# A minibinder against a bacterial RelE-like nuclease domain

## The starting design

The starting design is a 74-residue minibinder directed at a bacterial Phage-Barnase-EndoU-ColicinE5/D-RelE like nuclease 2 domain-containing protein. All structures and binding outcomes here are computed predictions, not measurements.

Target sequence: MANIPVWLPEMISTDGEWNTVLDCLHGIFKTDFIEGRPSLNNAKVWWDKRTLDGDRYEEGFWHLISKNDDTTRERLFDPRRAERLPWCRPSIDHFDDNAVKFWDYKVSNSRIETYLWLEDFHYVVVFQKRKHRIGTVYFLLTGYYVDGVTSRRNLRRKYEKREI

Starting binder sequence: RKYRIFLHFFRKKGESYLDIFIIENGKVVIATGELSPDGNDAAAEAALRLALSKASPELAEVIRKLYDKYVKNR

This is the structural model for those sequences.
Amino acid sequence: MANIPVWLPEMISTDGEWNTVLDCLHGIFKTDFIEGRPSLNNAKVWWDKRTLDGDRYEEGFWHLISKNDDTTRERLFDPRRAERLPWCRPSIDHFDDNAVKFWDYKVSNSRIETYLWLEDFHYVVVFQKRKHRIGTVYFLLTGYYVDGVTSRRNLRRKYEKREI
Amino acid sequence: RKYRIFLHFFRKKGESYLDIFIIENGKVVIATGELSPDGNDAAAEAALRLALSKASPELAEVIRKLYDKYVKNR
Repeated sequence: MANIPVWLPEMISTDGEWNTVLDCLHGIFKTDFIEGRPSLNNAKVWWDKRTLDGDRYEEGFWHLISKNDDTTRERLFDPRRAERLPWCRPSIDHFDDNAVKFWDYKVSNSRIETYLWLEDFHYVVVFQKRKHRIGTVYFLLTGYYVDGVTSRRNLRRKYEKREI
Repeated sequence: RKYRIFLHFFRKKGESYLDIFIIENGKVVIATGELSPDGNDAAAEAALRLALSKASPELAEVIRKLYDKYVKNR
């Protein structure tokens, strides 16, 4: 049985009226990212700050609470991602804790992804690792729940092929 | 594509809920929510029917597919 790290907060309920749930979730993102200015391993964490087509919240925020549905190809709210939103910032802050698998995975010669995996808690945060003149920057891509045997096996394969 | 879809079925305290909110190009075009105090699927079917009555034919097809996948075949 995995012990719950003291730094891992409780999940948030997503039960309720849409506007209330959405604003509560964004309040967490505002505190943890917009105001909190996270760093991963002493490097800046960035996210997509665009608000597209009159949307009131940032694309980086939407990627933490929604997924692309593979049947319709539309972006759909994902309660499993959303309820784990409070875990995203602590996973970054505690990347070197034994509860967190932290690794780089080379997708192509020009693209490196960085993973934080709370394996016993089924939560994954993914970044694109970018080089800048002033150092490494981690561009936040998504955070998601991973619960299936096949999905966990695929993620473990990426971990086994990690850059050392 | 331009839709952001909140199609959220949940059960709480023996009741069932389906909320459907759809934003098209930054504007809410569908906002329906229904509750069944008995926890059955009547609320979900009512929310679906109401959303479909307001949707364009294209959006209605999207709603039906998502409903079938995430509510009906959950």

The binder's first strand pairs with the target strand spanning Glu74 to Phe77 and continues toward the target's Thr14 to Gly16 loop. Aromatic side chains from its first two strands meet target Trp18, while its second helix rests against the target's Asp69 to Leu76 segment.

Each variant is built on and compared with the template, the best design so far. Its mutations, all in the binder, are carried forward only if predicted binding improves.

## Isoleucine 5 to proline, phenylalanine 6 to glycine, phenylalanine 21 to tyrosine

Ile5 packs against target Glu74 and Leu76 and forms backbone hydrogen bonds with Arg75 and Phe77. Phe6 contacts target Trp18 and Phe77, and Phe21 also meets Trp18.

In the computational screen, this combination is predicted to weaken binding greatly. No reliable complex emerges. Proline and glycine both tend to destabilize strands, but their contributions cannot be separated here.

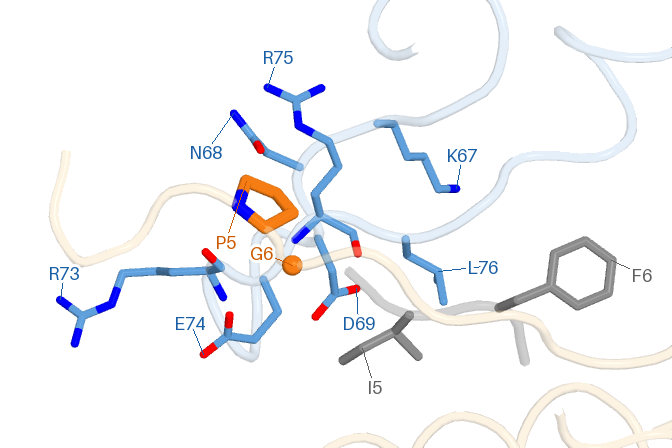
Isoleucine 5 to proline and phenylalanine 6 to glycine, overlaid on the template's pose near target Glu74 to Leu76, with old side chains gray, new ones orange and target residues blue. In every panel, a dashed line is a polar contact in that particular model; the discussion ignores those that don't recur across predictions.

## Arginine 4 to threonine, phenylalanine 21 to leucine, glycine 26 to leucine

Arg4 forms salt bridges with target Asp55 and Glu59 and packs on Trp62. Phe21 lies against target Trp18, and Gly26 grazes the target's Asp53 to Asp55 loop.

Following these mutations, predicted binding is sharply reduced, and the binder's placement is uncertain. Losing both a positive charge and an aromatic ring may contribute.

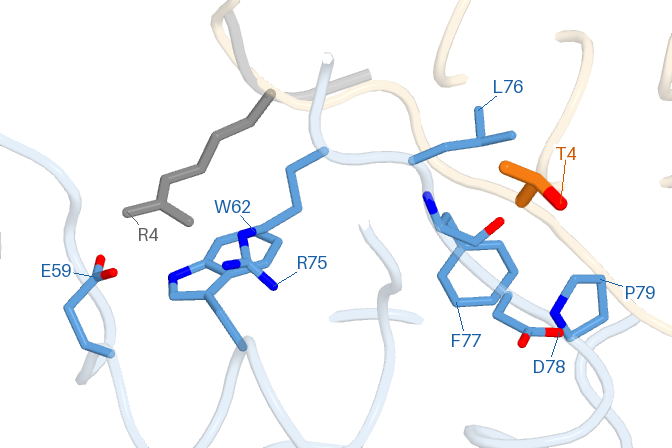
Arginine 4 to threonine, overlaid on the template's pose near target Glu59, Trp62 and Arg75.

## Arginine 4 to tryptophan, histidine 8 to valine, glycine 26 to tyrosine

Alongside the changes at charged Arg4 and peripheral Gly26, this variant replaces His8, which contacts target Thr14 and Phe77 and hydrogen-bonds to the Thr14 backbone.

This variant is predicted to bind far worse, with no dependable docking. Tryptophan cannot form salt bridges, nor valine a side-chain hydrogen bond, so either loss could matter.

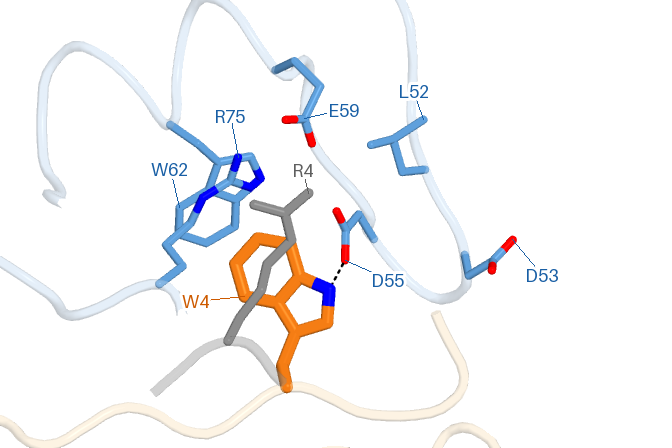
Arginine 4 to tryptophan, near target Asp55, Glu59 and Trp62.

## Isoleucine 5 to proline

Ile5, which pairs with the target strand at Arg75 and Phe77, now changes alone.

Predicted binding is severely impaired, and no credible complex forms. Proline lacks an amide hydrogen and constrains the backbone, which probably distorts this strand. It could alone account for the first variant's result.

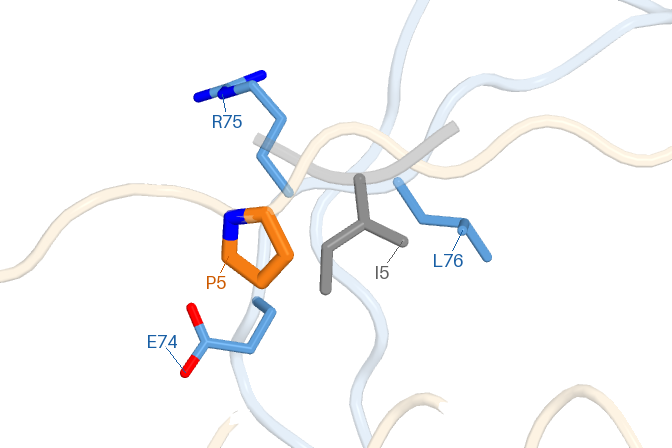
Isoleucine 5 to proline, overlaid on the template's pose beside target Glu74, Arg75 and Leu76.

## Arginine 4 to tyrosine

This single mutation replaces the side chain that bridges target Asp55 and Glu59 and lies on Trp62.

The screen predicts much weaker binding and yields no settled pose. A ring might still pack against Trp62, so the likelier problem is the missing positive charge between two carboxylates.

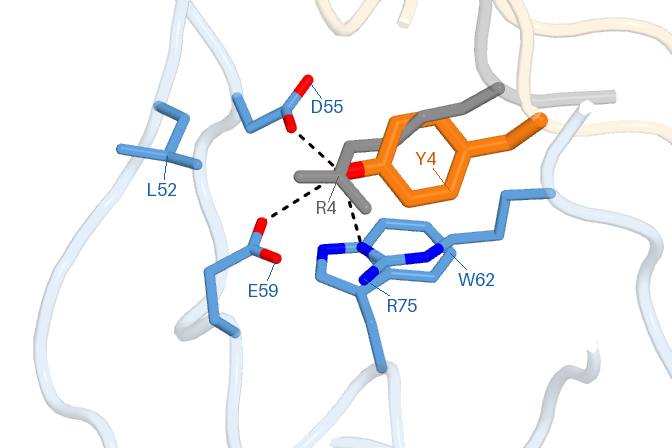
Arginine 4 to tyrosine, near target Asp55, Glu59 and Trp62.

## Lysine 12 to arginine, aspartate 19 to serine, tyrosine 70 to lysine

Lys12 and Asp19 lightly brush the target's Asp15 to Trp18 stretch. Tyr70, on the second helix, packs on target Lys67 and Leu76 and hydrogen-bonds to Asp69.

After these mutations, computed binding falls steeply and the complex is poorly defined. Exchanging a packed ring for a positive charge near target Lys67 is one possible cause among three.

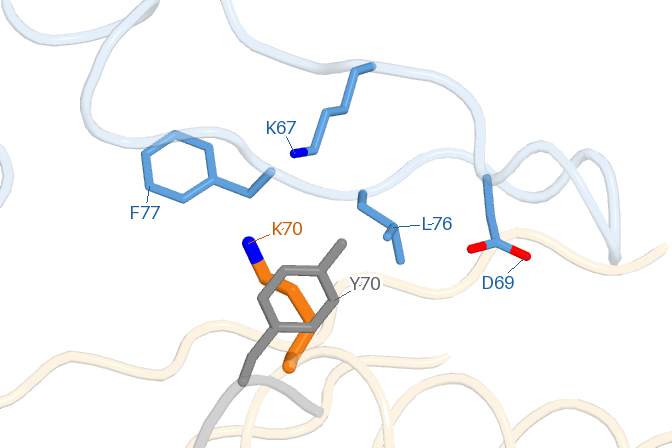
Tyrosine 70 to lysine, near target Lys67, Asp69 and Leu76.

## Phenylalanine 6 to threonine

Phe6 extends from the first strand to the rings of target Trp18 and Phe77.

The threonine variant is predicted to bind much more weakly, without a convincing pose. Its polar, branched side chain may be a poor match for these aromatic neighbors.

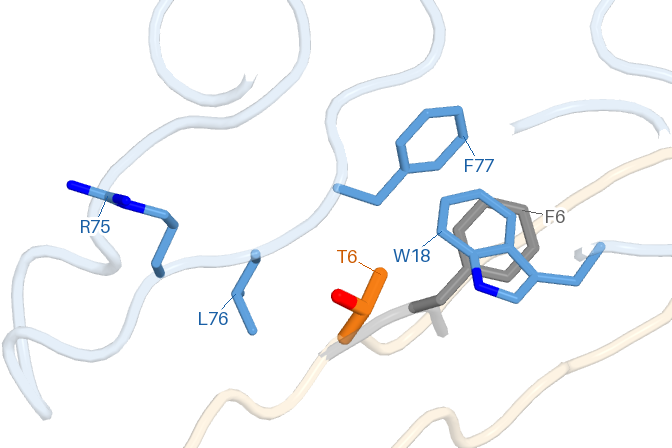
Phenylalanine 6 to threonine, near target Trp18 and Phe77.

## Arginine 4 to methionine, isoleucine 5 to arginine, isoleucine 23 to valine

Arg4 pairs with target Asp55 and Glu59, Ile5 packs on target Glu74 and Leu76, and Ile23 only skims target Asp55.

Modelled binding is strongly impaired, leaving the binder without a clear placement. Moving the arginine one position along a strand points it toward the opposite face, probably away from its acidic partners, though no mutation is isolated here.

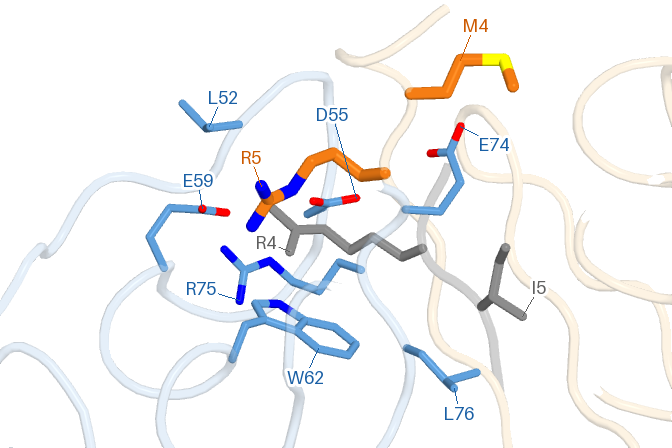
Isoleucine 5 to arginine and arginine 4 to methionine, overlaid on the template's pose near target Asp55, Glu59, Glu74 and Leu76.

## Lysine 65 to tryptophan

Lys65, on the second helix, packs against Thr72 in a target loop.

The mutation is predicted to weaken binding substantially, and no trustworthy complex results. A rigid indole may fit this polar, acidic loop less well than a flexible lysine.

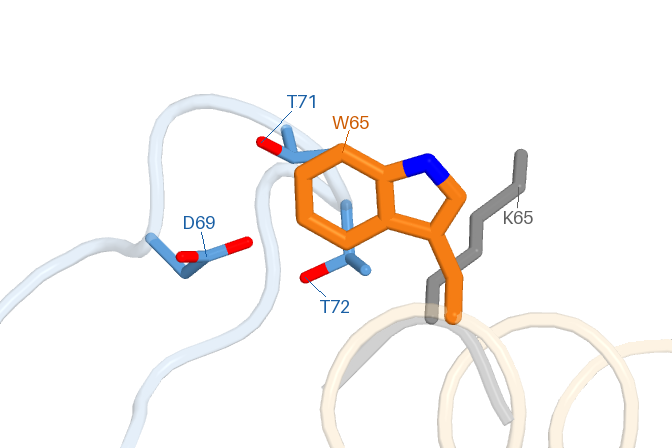
Lysine 65 to tryptophan, overlaid on the template's pose near target Asp69, Thr71 and Thr72.

## Tyrosine 3 to tryptophan, phenylalanine 10 to tyrosine, phenylalanine 21 to tyrosine

Tyr3 packs on target Glu74, Phe10 on target Asp15 and Gly16, and Phe21 on target Trp18.

Following these mutations, predicted binding is greatly enhanced, and the variant becomes the template. All three new rings keep their predecessors' partners. A larger ring at position 3 and hydroxyls at 10 and 21 may suit this fairly polar surface, but the credit cannot be assigned to any one.

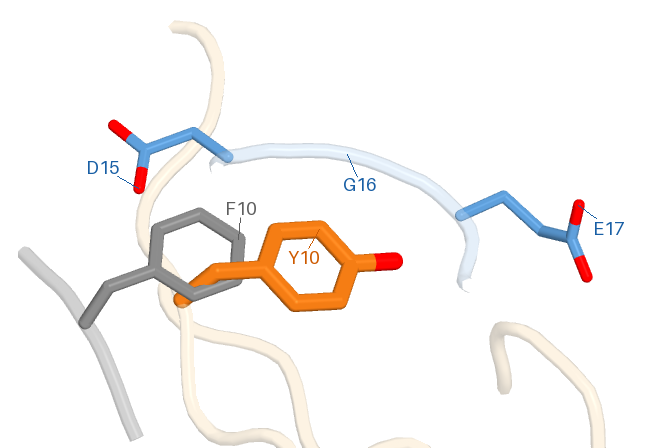
Phenylalanine 10 to tyrosine, beside target Asp15, Gly16 and Glu17.

## Isoleucine 5 to threonine, glutamate 34 to aspartate, leucine 66 to phenylalanine

Ile5 and Leu66 both pack on target Leu76, with Leu66 also reaching target Asp69 and Thr72. Glu34 makes only a glancing contact with target Glu17.

This variant is expected to bind far worse and has no reliable pose. Making one neighbor of Leu76 polar and another bulkier could disturb the packing there.

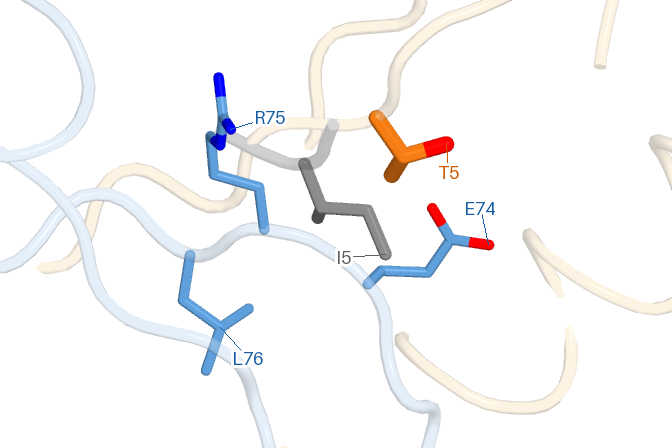
Isoleucine 5 to threonine, beside target Glu74, Arg75 and Leu76.

## Aspartate 19 to arginine

In the current template, Asp19 hydrogen-bonds to the backbone of target Trp18 while lying near the similarly charged Glu17.

Predicted binding is heavily impaired, and docking becomes uncertain. Although arginine would complement Glu17, it cannot accept a backbone hydrogen bond as aspartate does, and that short contact appears to matter more.

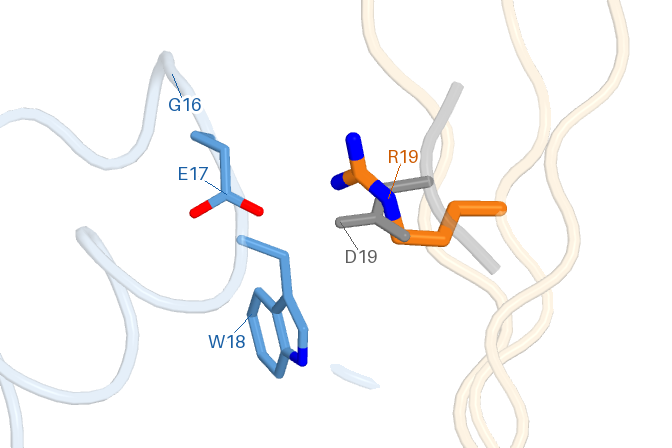
Aspartate 19 to arginine, near target Gly16, Glu17 and Trp18.

## Phenylalanine 6 to glycine

This mutation removes the entire side chain that packs on target Trp18 and Phe77.

The screen predicts much stronger binding, and the variant becomes the template. Gly6 only grazes target Leu76. Binder Arg1 gains packing on target Leu52 and a salt bridge with Glu59, although it also nears the positive Arg75. Binder Ile5 loses its packing on target Leu76 and both backbone hydrogen bonds to the target strand.

The binder apparently settles differently, perhaps using room or flexibility that threonine cannot offer. Threonine was tested on the earlier template, however, and the contacts alone do not explain so large a gain.

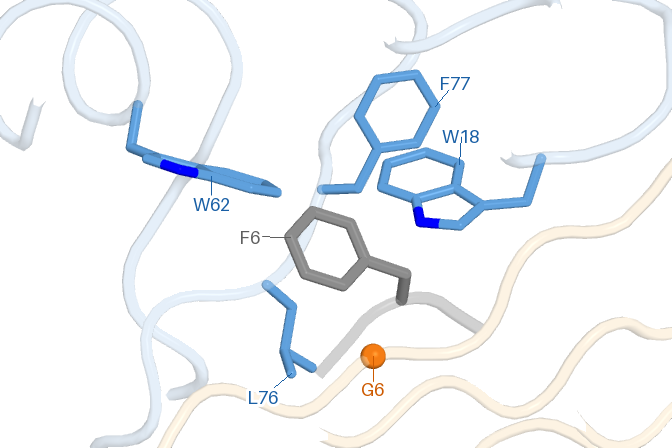
Phenylalanine 6 to glycine, near target Trp18, Trp62, Leu76 and Phe77.

## Tyrosine 10 to leucine

Tyr10 lies across the target loop formed by Asp15, Gly16 and Glu17.

With leucine, predicted binding is drastically reduced and no well-defined complex remains. A flat ring probably covers the exposed backbone around Gly16 better than a branched aliphatic group.

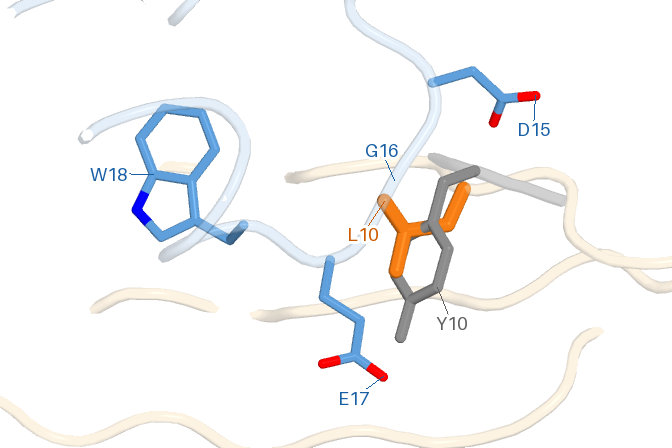
Tyrosine 10 to leucine, overlaid on the template's pose near target Asp15 to Trp18.

## Arginine 49 to glutamate

Arg49, on the first helix, has no persistent contact with the target.

The variant is predicted to bind about as well as the template and is not adopted. Glu49 also lacks a lasting contact, which likely explains why the charge reversal is tolerated.

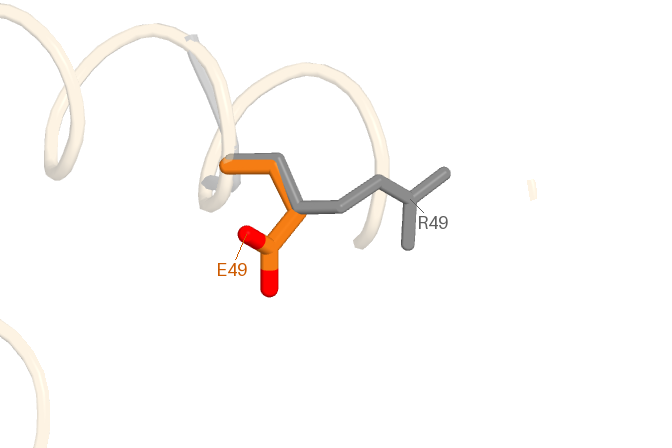
Arginine 49 to glutamate, with no target residue close enough to be drawn.

## Tyrosine 21 to isoleucine

Tyr21, on the second strand, packs against target Trp18.

Predicted binding is impaired, though less severely than in the other losses, and the template stands. Ile21 still touches Trp18, and binder Leu66 gains a contact with target Asp69. Isoleucine probably matches the broad indole less well than a ring does.

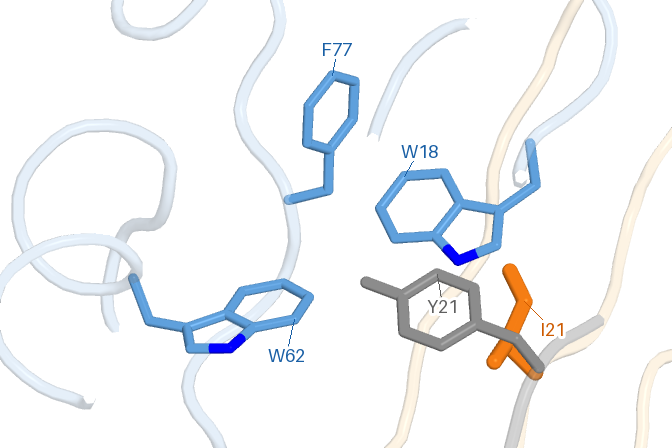
Tyrosine 21 to isoleucine, near target Trp18, Trp62 and Phe77.

## The final design

The best design carries tyrosine 3 to tryptophan, phenylalanine 6 to glycine, and phenylalanines 10 and 21 to tyrosine. Its interface is modelled with confidence, and it is predicted to bind far better than the starting design.

Final binder sequence: RKWRIGLHFYRKKGESYLDIYIIENGKVVIATGELSPDGNDAAAEAALRLALSKASPELAEVIRKLYDKYVKNR

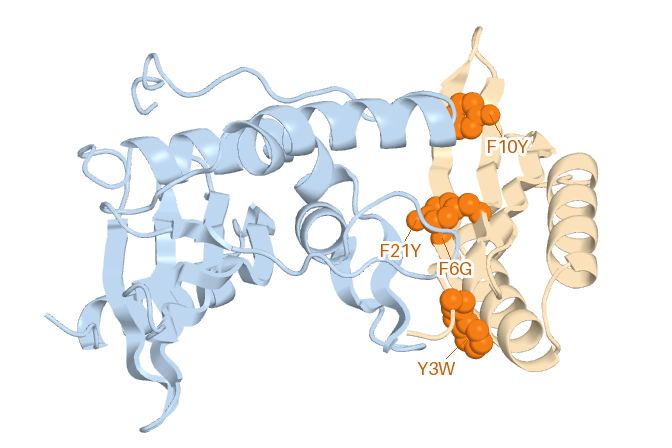
The final complex, with the target pale blue, the binder pale orange and side chains that differ from the start as orange spheres.

## What the target wants from a binder

The predictions favor positive charges facing the target's acidic residues: binder Arg4 at Asp55 and Glu59, supported by Arg1 at Glu59, Lys12 at Glu17 and Lys69 at Asp69. They favor aromatic rings at binder position 10 over the target's Asp15 to Glu17 loop, at 21 against Trp18 and, less certainly, at 3 against Glu74. Short polar groups meet the target backbone, with binder Asp19 bonding to Trp18 and His8 to Thr14 and Gly16. Binder Leu66 and Tyr70 cover target Leu76, although neither was mutated alone.

Glycine is favored at binder position 6 in the final background, even at the cost of strand pairing. The predictions disfavor a neutral residue at 4, proline at 5, threonine at 6, aliphatic replacements at 10 and 21, arginine at 19 and tryptophan at 65.